# An antibody interface on a DUF718 domain

An arginine stands out from its acidic neighbours on a helix of the target, a DUF718 domain-containing protein from Alphaproteobacteria. All structures and binding changes described here come from computational modelling, not from measurement.

Target: MAGFISTVRFLVKEECVDEFIRMHNSPDGINQKGIGIKQYMTQTGDRTFTWIGLFESEDQIAGLRPHLVGELDKIRDLLDEISSEVGLTDPASGPVIWTS

Starting antibody Fv: VH: QVQLVESGPGLVQPSQSLSITCTVSGFSLTKHLIHWVRQSPGKGLEWLGVIFAAGSLDYNAAFISRLSITKDNSKSQVFFKMNSLQPNDTAVYYCDRGRSDKDKAAYWGQGTLVTVSA VL: DVLMTQSPLSLPVSLGDQASISCRSSQTVANRLGNYQLEWYLQKPGQSPKLLIYKASNRAYGVPDRFSGSGSGTDFTLKISRVEAEDLGVYYCFQNDPTSFTFGGGTKLEIK

This is the structural model for those sequences.
């Protein structure tokens, strides 16, 4: 059961939206290697996406961070800056305070 | 004015490789993906593969073992190579600019006929 | 793999008739932000395909209003309200989605 959730928001370059979607749906693509967590990539607007990772704990994230950064590195060229203050990615994470 | 033009060899002997160049103008290959499609005589359209704006590739599973697509953004050219041609690979080969959500039109080359001798 | 099945394979008509062409997908066509990623093309003899409809129901630039597209999920329809000679040719549906780029088998619209 997830005890900790992490999210990352992205703004994808207009010309790269289809490529971004394909890379997350290709057998050889992004986040296809099993790492023991459930992940989602959801499209929230024309060029906006949110990655969601379900972790048992914050410690699990620390152990997986090198892999997760490596996967992010594969898509950096497809991203626009969200803003000068936020940069390419907008992470947020925290403990689960309720589940149904 | 958006234009795509395929340039190919016309005639290929069995078991040889096919190379076709798609030369584009009026847009940048860094901003648009390019599909490759073929049509055998009297048959329907068959999607072969795509090269995306940032360079990712996807191929029709039936062709993946013998097809490669590359491009040179600075020359505005996309390169299509298919190995081990047989007579049933005789077709008109097209490159086309993929449609994005903002496009209200599609842009195709006129196609190039490739005949594989029997 | 997604299969796109068109019917009929051949549709003989008289000029001025209404025509209806069906496209059925083996899986739900991708619906991104309320838009089905389904297109219709017309290929006239000796020509490259020309876009008629995008996102299932939007007419492409320069396409007459006698062409209309509809449908959802797995079932899509192209209608021509009054067939003209310039409409003759082969119609293809296409799934324009990066997870499954696929053409239908085609429907030939011809004079009976």

That arginine is R22. Binder residues are marked HC (heavy chain) or LC (light chain) and numbered sequentially along each chain; unmarked residues are the target's. Each candidate is built from, and compared with, the best design so far, called the incumbent.

## The helix face from D18 to R22

The first candidate combines HC L33V and HC F52H. The leucine grazes D18, and the phenylalanine lies across D18, E19 and R22. With both installed, the binder is predicted to be far inferior. No reliable pose emerges, possibly because smaller side chains support the helix poorly.

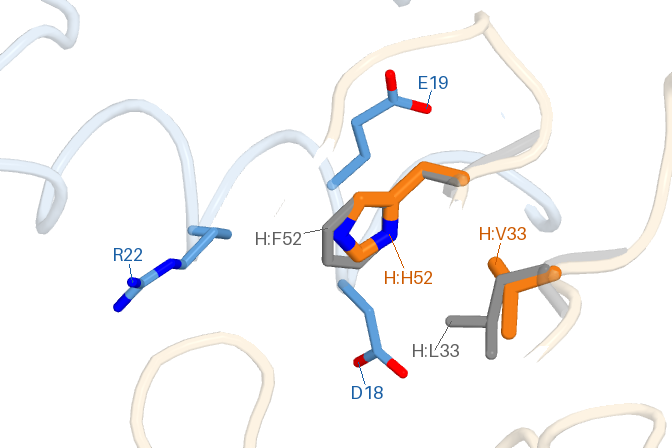
HC F52H and HC L33V near D18, E19 and R22, overlaid on the incumbent's pose, with old side chains gray, new ones orange and target residues blue. In every panel, a dashed line is a polar contact in that particular model; the text goes by what most predictions agree on, which may be fewer bonds.

HC L33M alters the same leucine, while HC D58A removes a salt bridge to R22. Placed in the incumbent, the pair shifts predicted binding favorably, and both are kept. Methionine rests against D18, and alanine still touches R22. Methionine's reach may help, as may shedding negative charge opposite an acidic surface.

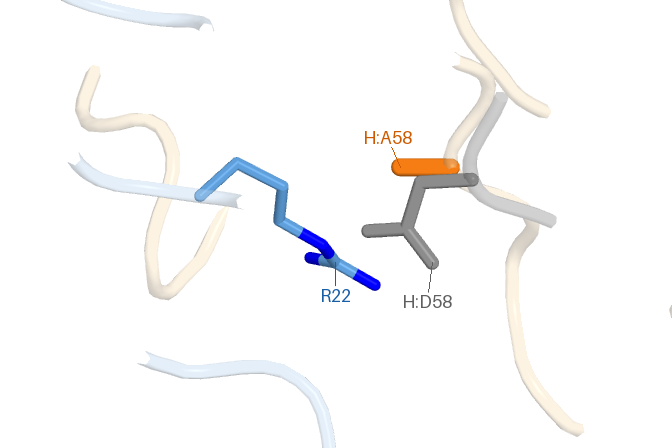
HC D58A beside R22.

Next, HC F52L replaces the ring on the helix, and LC L33V shortens a leucine touching Q43 and G45. The prediction in short: likely much worse binding. Valine keeps those contacts, but HC L52 misses D18, the pose moves, and backbone hydrogen bonds to E19 and R22 disappear. The broad ring may help seat the helix.

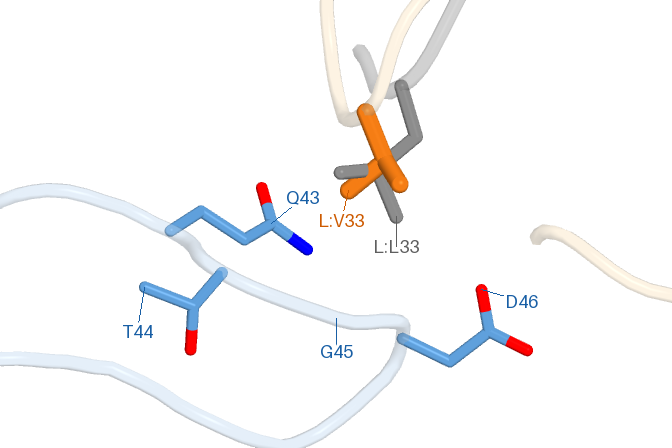
LC L33V beside Q43, T44, G45 and D46.

## The acidic patch and the helix flank

HC A53S, HC A54R and HC D101R arrive together. The first alanine touches E15, the second binds E19 through its backbone, and the aspartate sits near the like-charged D46. With these in place, modelled binding rises, and all are carried forward.

Serine hydrogen-bonds to E19 and the E15 backbone. HC R54 forms salt bridges with E15 and D77 and lies against C16, E19 and L78, despite the nearby positive K13. HC R101 pairs with E14 and D46. Better charge matching is the likely reason, though the credit cannot be divided.

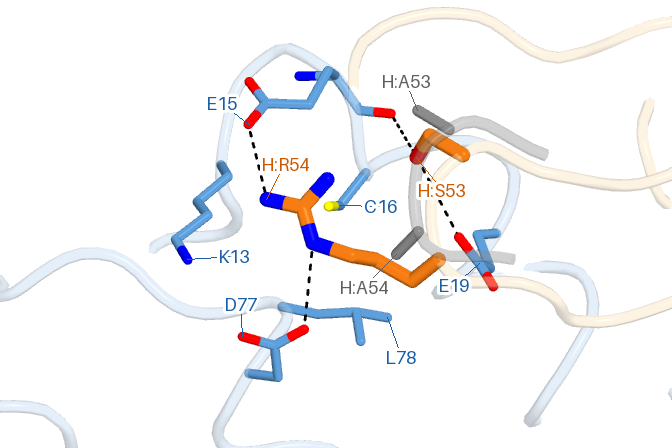
HC A54R and HC A53S among K13, E15, C16, E19, D77 and L78.

HC S56F replaces a serine hydrogen-bonded to E19, and HC R101N removes the arginine bridging E14 and D46. With these installed, the binder is expected to prove superior, and it becomes the incumbent. Phenylalanine retains the backbone bond to E19 and spreads over R22, M23, S26, D28 and G29. Asparagine makes no lasting contact, and HC S53 loses a bond to E19, so the newly buried surface probably outweighs these polar losses.

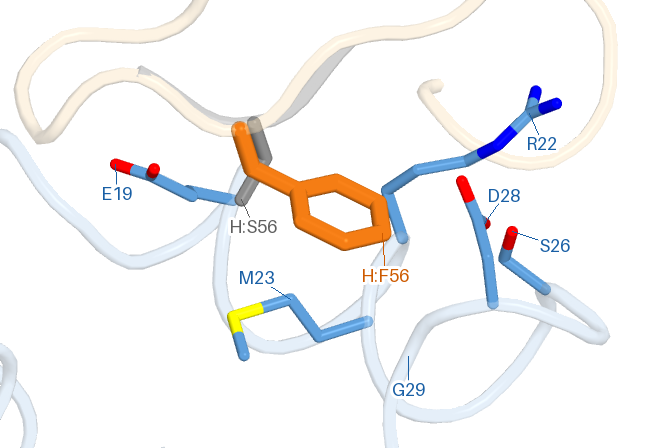
HC S56F with E19, R22, M23, S26, D28 and G29.

## The heavy and light loops around R22

HC R54G removes the arginine bridging E15 and D77, HC A58E replaces the alanine against R22, and LC P98D replaces a proline lying on D18, I21 and R22. Together they shift predicted binding very unfavorably. Glutamate gains a salt bridge to R22, but glycine and aspartate keep only backbone bonds, and HC M33 leaves D18. The new ion pair seems a poor trade for lost packing and a more negative binder.

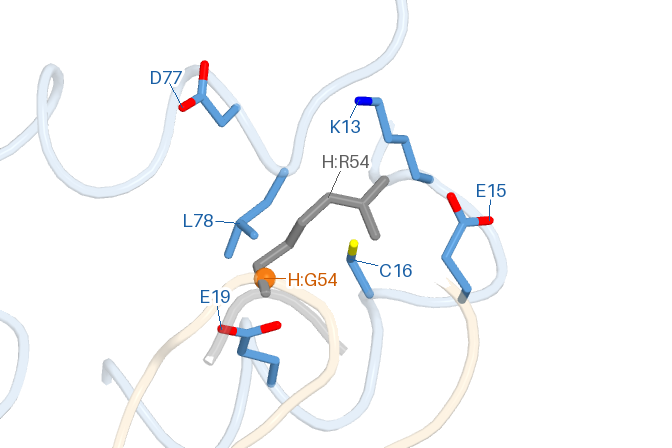
HC R54G near K13, E15, C16, E19, D77 and L78.

HC S53K and HC F56R put positive charges in place of the serine bonded to E15 and E19 and the ring spanning E19 to G29. The forecast: likely much worse binding. The model finds no dependable pose. Lysine may crowd the serine's niche, while arginine would face the like-charged R22.

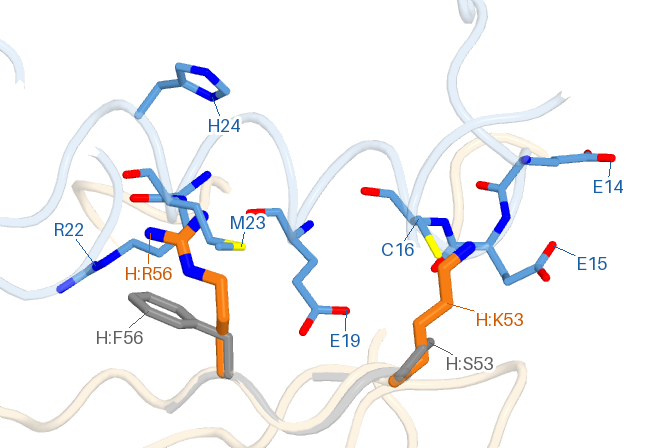
HC F56R and HC S53K overlaid on the incumbent's pose, near E14, E15, C16, E19 and R22.

HC A58T enlarges the alanine touching R22, and LC P98R replaces the proline on D18, I21 and R22. With both in place, computed binding falls steeply. Threonine merely brushes S26. Arginine keeps I21 and the backbone bond to R22 but loses the other packing, and HC K31 loses its salt bridge to E15. Compact residues may fit better around R22.

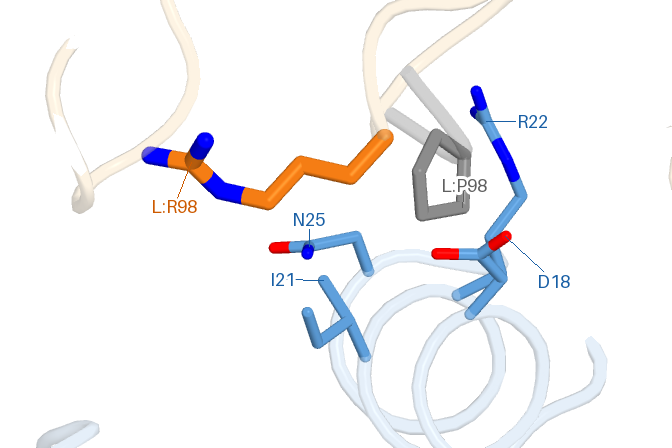
LC P98R beside D18, I21, R22 and N25.

HC F52K and HC F56Y alter both rings that touch E19 and R22, while LC R32T shortens an arginine resting on I21. With these installed, the binder is predicted to be much inferior. Its placement is too uncertain to assign contacts, though lysine would plausibly repel R22 and cover less of the helix.

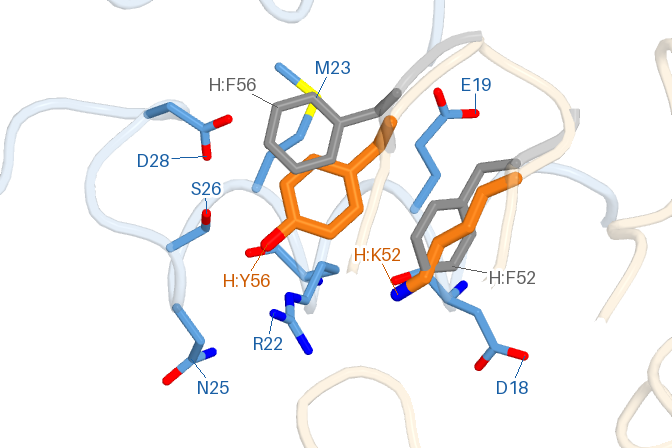
HC F56Y and HC F52K overlaid on the incumbent's pose, near D18, E19, R22, M23 and S26.

## The surface between E15 and L78

HC R54Y exchanges the arginine bridging E15 and D77 for an aromatic ring, and LC R32L replaces the arginine on I21. In the incumbent, they shift expected binding sharply for the worse. No credible pose is found. Each removes a positive charge facing an acidic site, which may contribute.

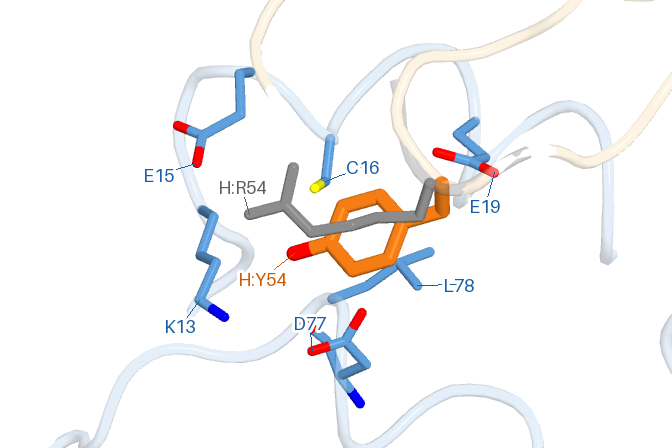
HC R54Y overlaid on the incumbent's pose, near K13, E15, C16, E19, D77 and L78.

HC T30H replaces a threonine that skims E15, HC R54K changes the group bridging E15 and D77, and LC P98L replaces the proline on D18, I21 and R22. In brief, the model expects much worse binding. Histidine finds no stable partner, leucine touches I21 and N25 but leaves R22, and HC K31 loses E15. Lysine reaches L78 yet forms neither salt bridge, suggesting that arginine's broad guanidinium group matters beyond its charge.

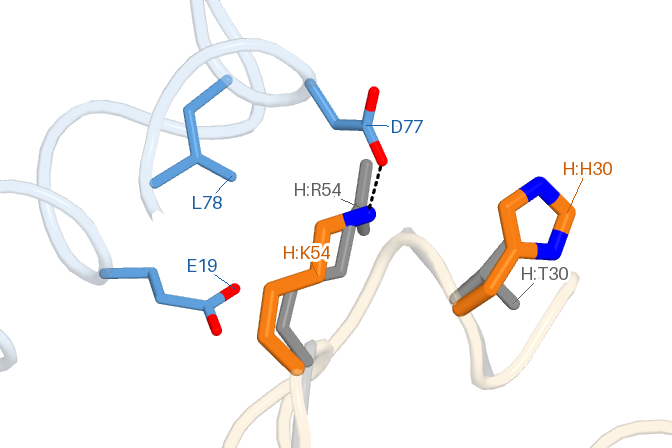
HC R54K and HC T30H near E19, D77 and L78, with the old binder overlaid on the new pose.

HC R54G again removes the bridges to E15 and D77, now alongside HC F56Y, which adds a hydroxyl to the ring spanning E19 to G29. With both in place, modelled binding falls. Glycine keeps only its backbone bond to E19, while tyrosine hydrogen-bonds to S26 but loses D28 and G29. This drop is milder than those of the earlier candidates carrying either change, so their other changes probably added to the damage.

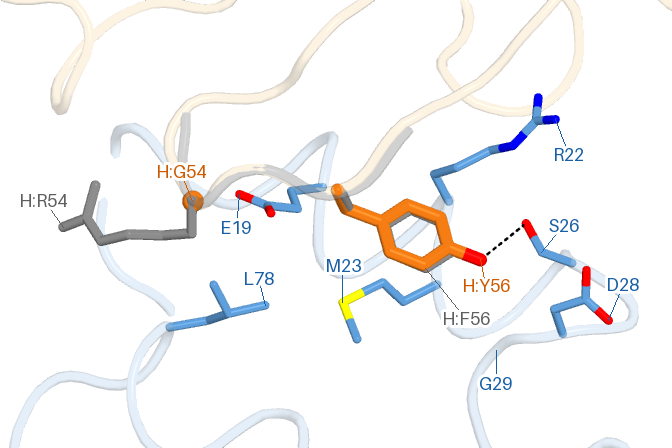
HC F56Y and HC R54G with E19, R22, M23, S26, D28, G29 and L78.

## The two ends of the helix

HC F56L replaces the ring that reaches S26, D28 and G29, and LC P98S replaces the proline on D18, I21 and R22. With these installed, the binder is expected to prove far inferior. Leucine extends only as far as M23. Serine leaves R22 and hydrogen-bonds to D18, which also gains a salt bridge from LC R32. These polar gains apparently cannot offset the reduced packing.

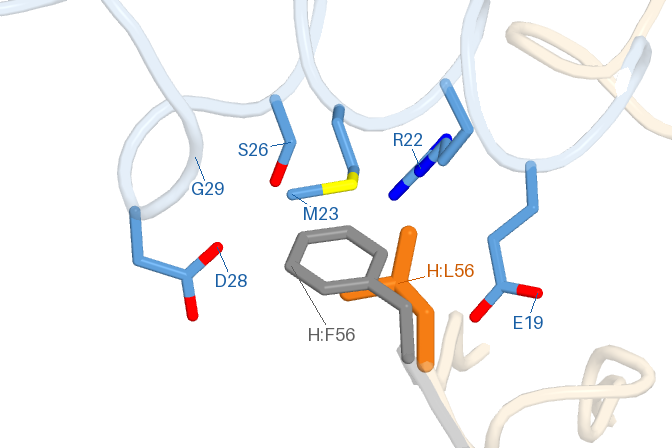
HC F56L near E19, R22, M23, S26, D28 and G29.

HC S53R enlarges the serine bonded to E15 and E19, and HC A58G strips the methyl group touching R22. Added to the incumbent, they move predicted binding strongly in the unfavorable direction. The new arginine forms a salt bridge with E15, but HC R54 loses its own, and glycine scarcely meets R22. The arginines may be competing for the same carboxylate.

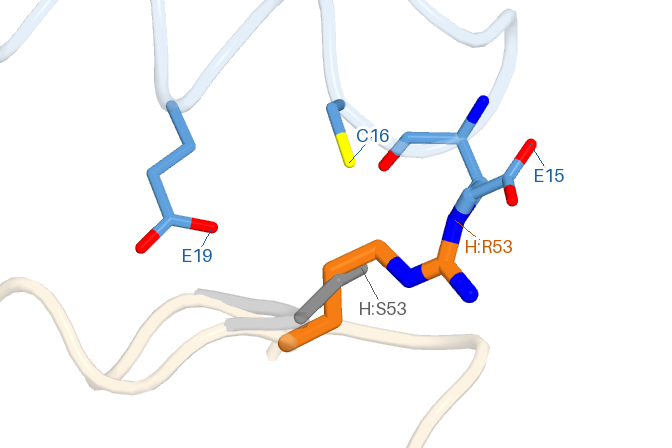
HC S53R beside E15, C16 and E19.

HC F56R replaces the ring over R22 and M23, while LC L33N makes the leucine on Q43 and G45 polar. The outlook: likely much worse binding. No trustworthy pose results, as with the earlier HC F56R candidate. That is consistent with repulsion by R22, although asparagine may also contribute.

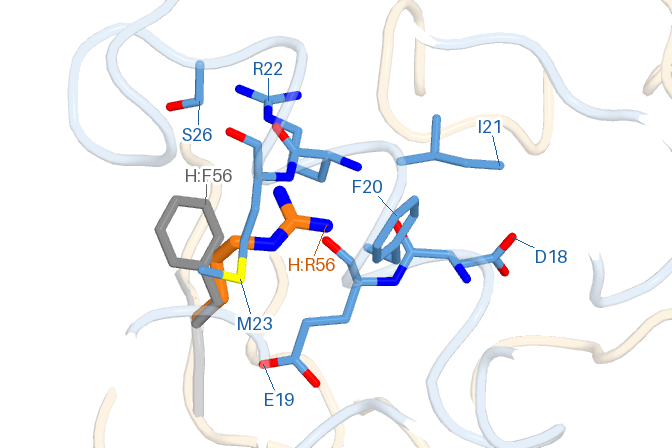
HC F56R overlaid on the incumbent's pose, near D18, E19, F20, I21, R22, M23 and S26.

## The complete interface

The best design is the fifth candidate, with HC L33M, A53S, A54R, S56F, D58A and D101N relative to the start and an unchanged LC. Its interface is modelled with confidence, and its predicted binding is far better than the starting design's.

Final design: VH: QVQLVESGPGLVQPSQSLSITCTVSGFSLTKHMIHWVRQSPGKGLEWLGVIFSRGFLAYNAAFISRLSITKDNSKSQVFFKMNSLQPNDTAVYYCDRGRSNKDKAAYWGQGTLVTVSA VL: DVLMTQSPLSLPVSLGDQASISCRSSQTVANRLGNYQLEWYLQKPGQSPKLLIYKASNRAYGVPDRFSGSGSGTDFTLKISRVEAEDLGVYYCFQNDPTSFTFGGGTKLEIK

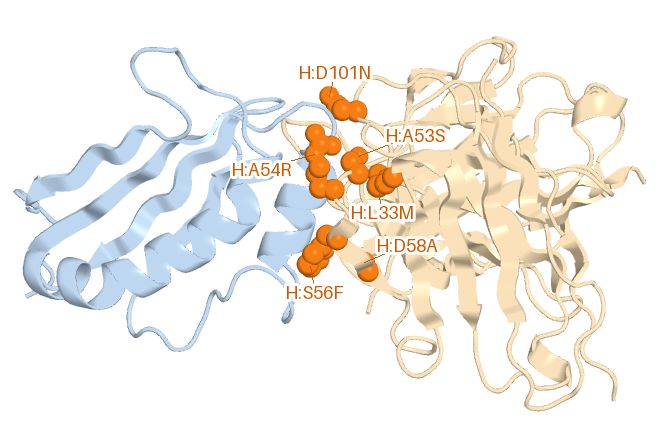
The final complex, with the target pale blue, the binder pale orange and side chains that differ from the start as orange spheres.

The predictions favor covering the helix while matching charge at its acidic edge. Phenylalanines at HC 52 and HC 56 flank R22, supported by methionine at HC 33, alanine at HC 58 and proline at LC 98. Arginine at HC 54 links E15 and D77, lysine at HC 31 also pairs with E15, and a small serine suits HC 53. The backbone from HC 53 to HC 56 holds E19, while LC R32 and LC L33 cover I21, Q43 and G45.

The predictions disfavor smaller or charged replacements for the rings, long basic residues at HC 53, and losing the HC 54 arginine or LC 98 proline. Because changes always come in groups, these preferences remain inferences. An added salt bridge does not ensure a predicted gain here, especially when it costs packing.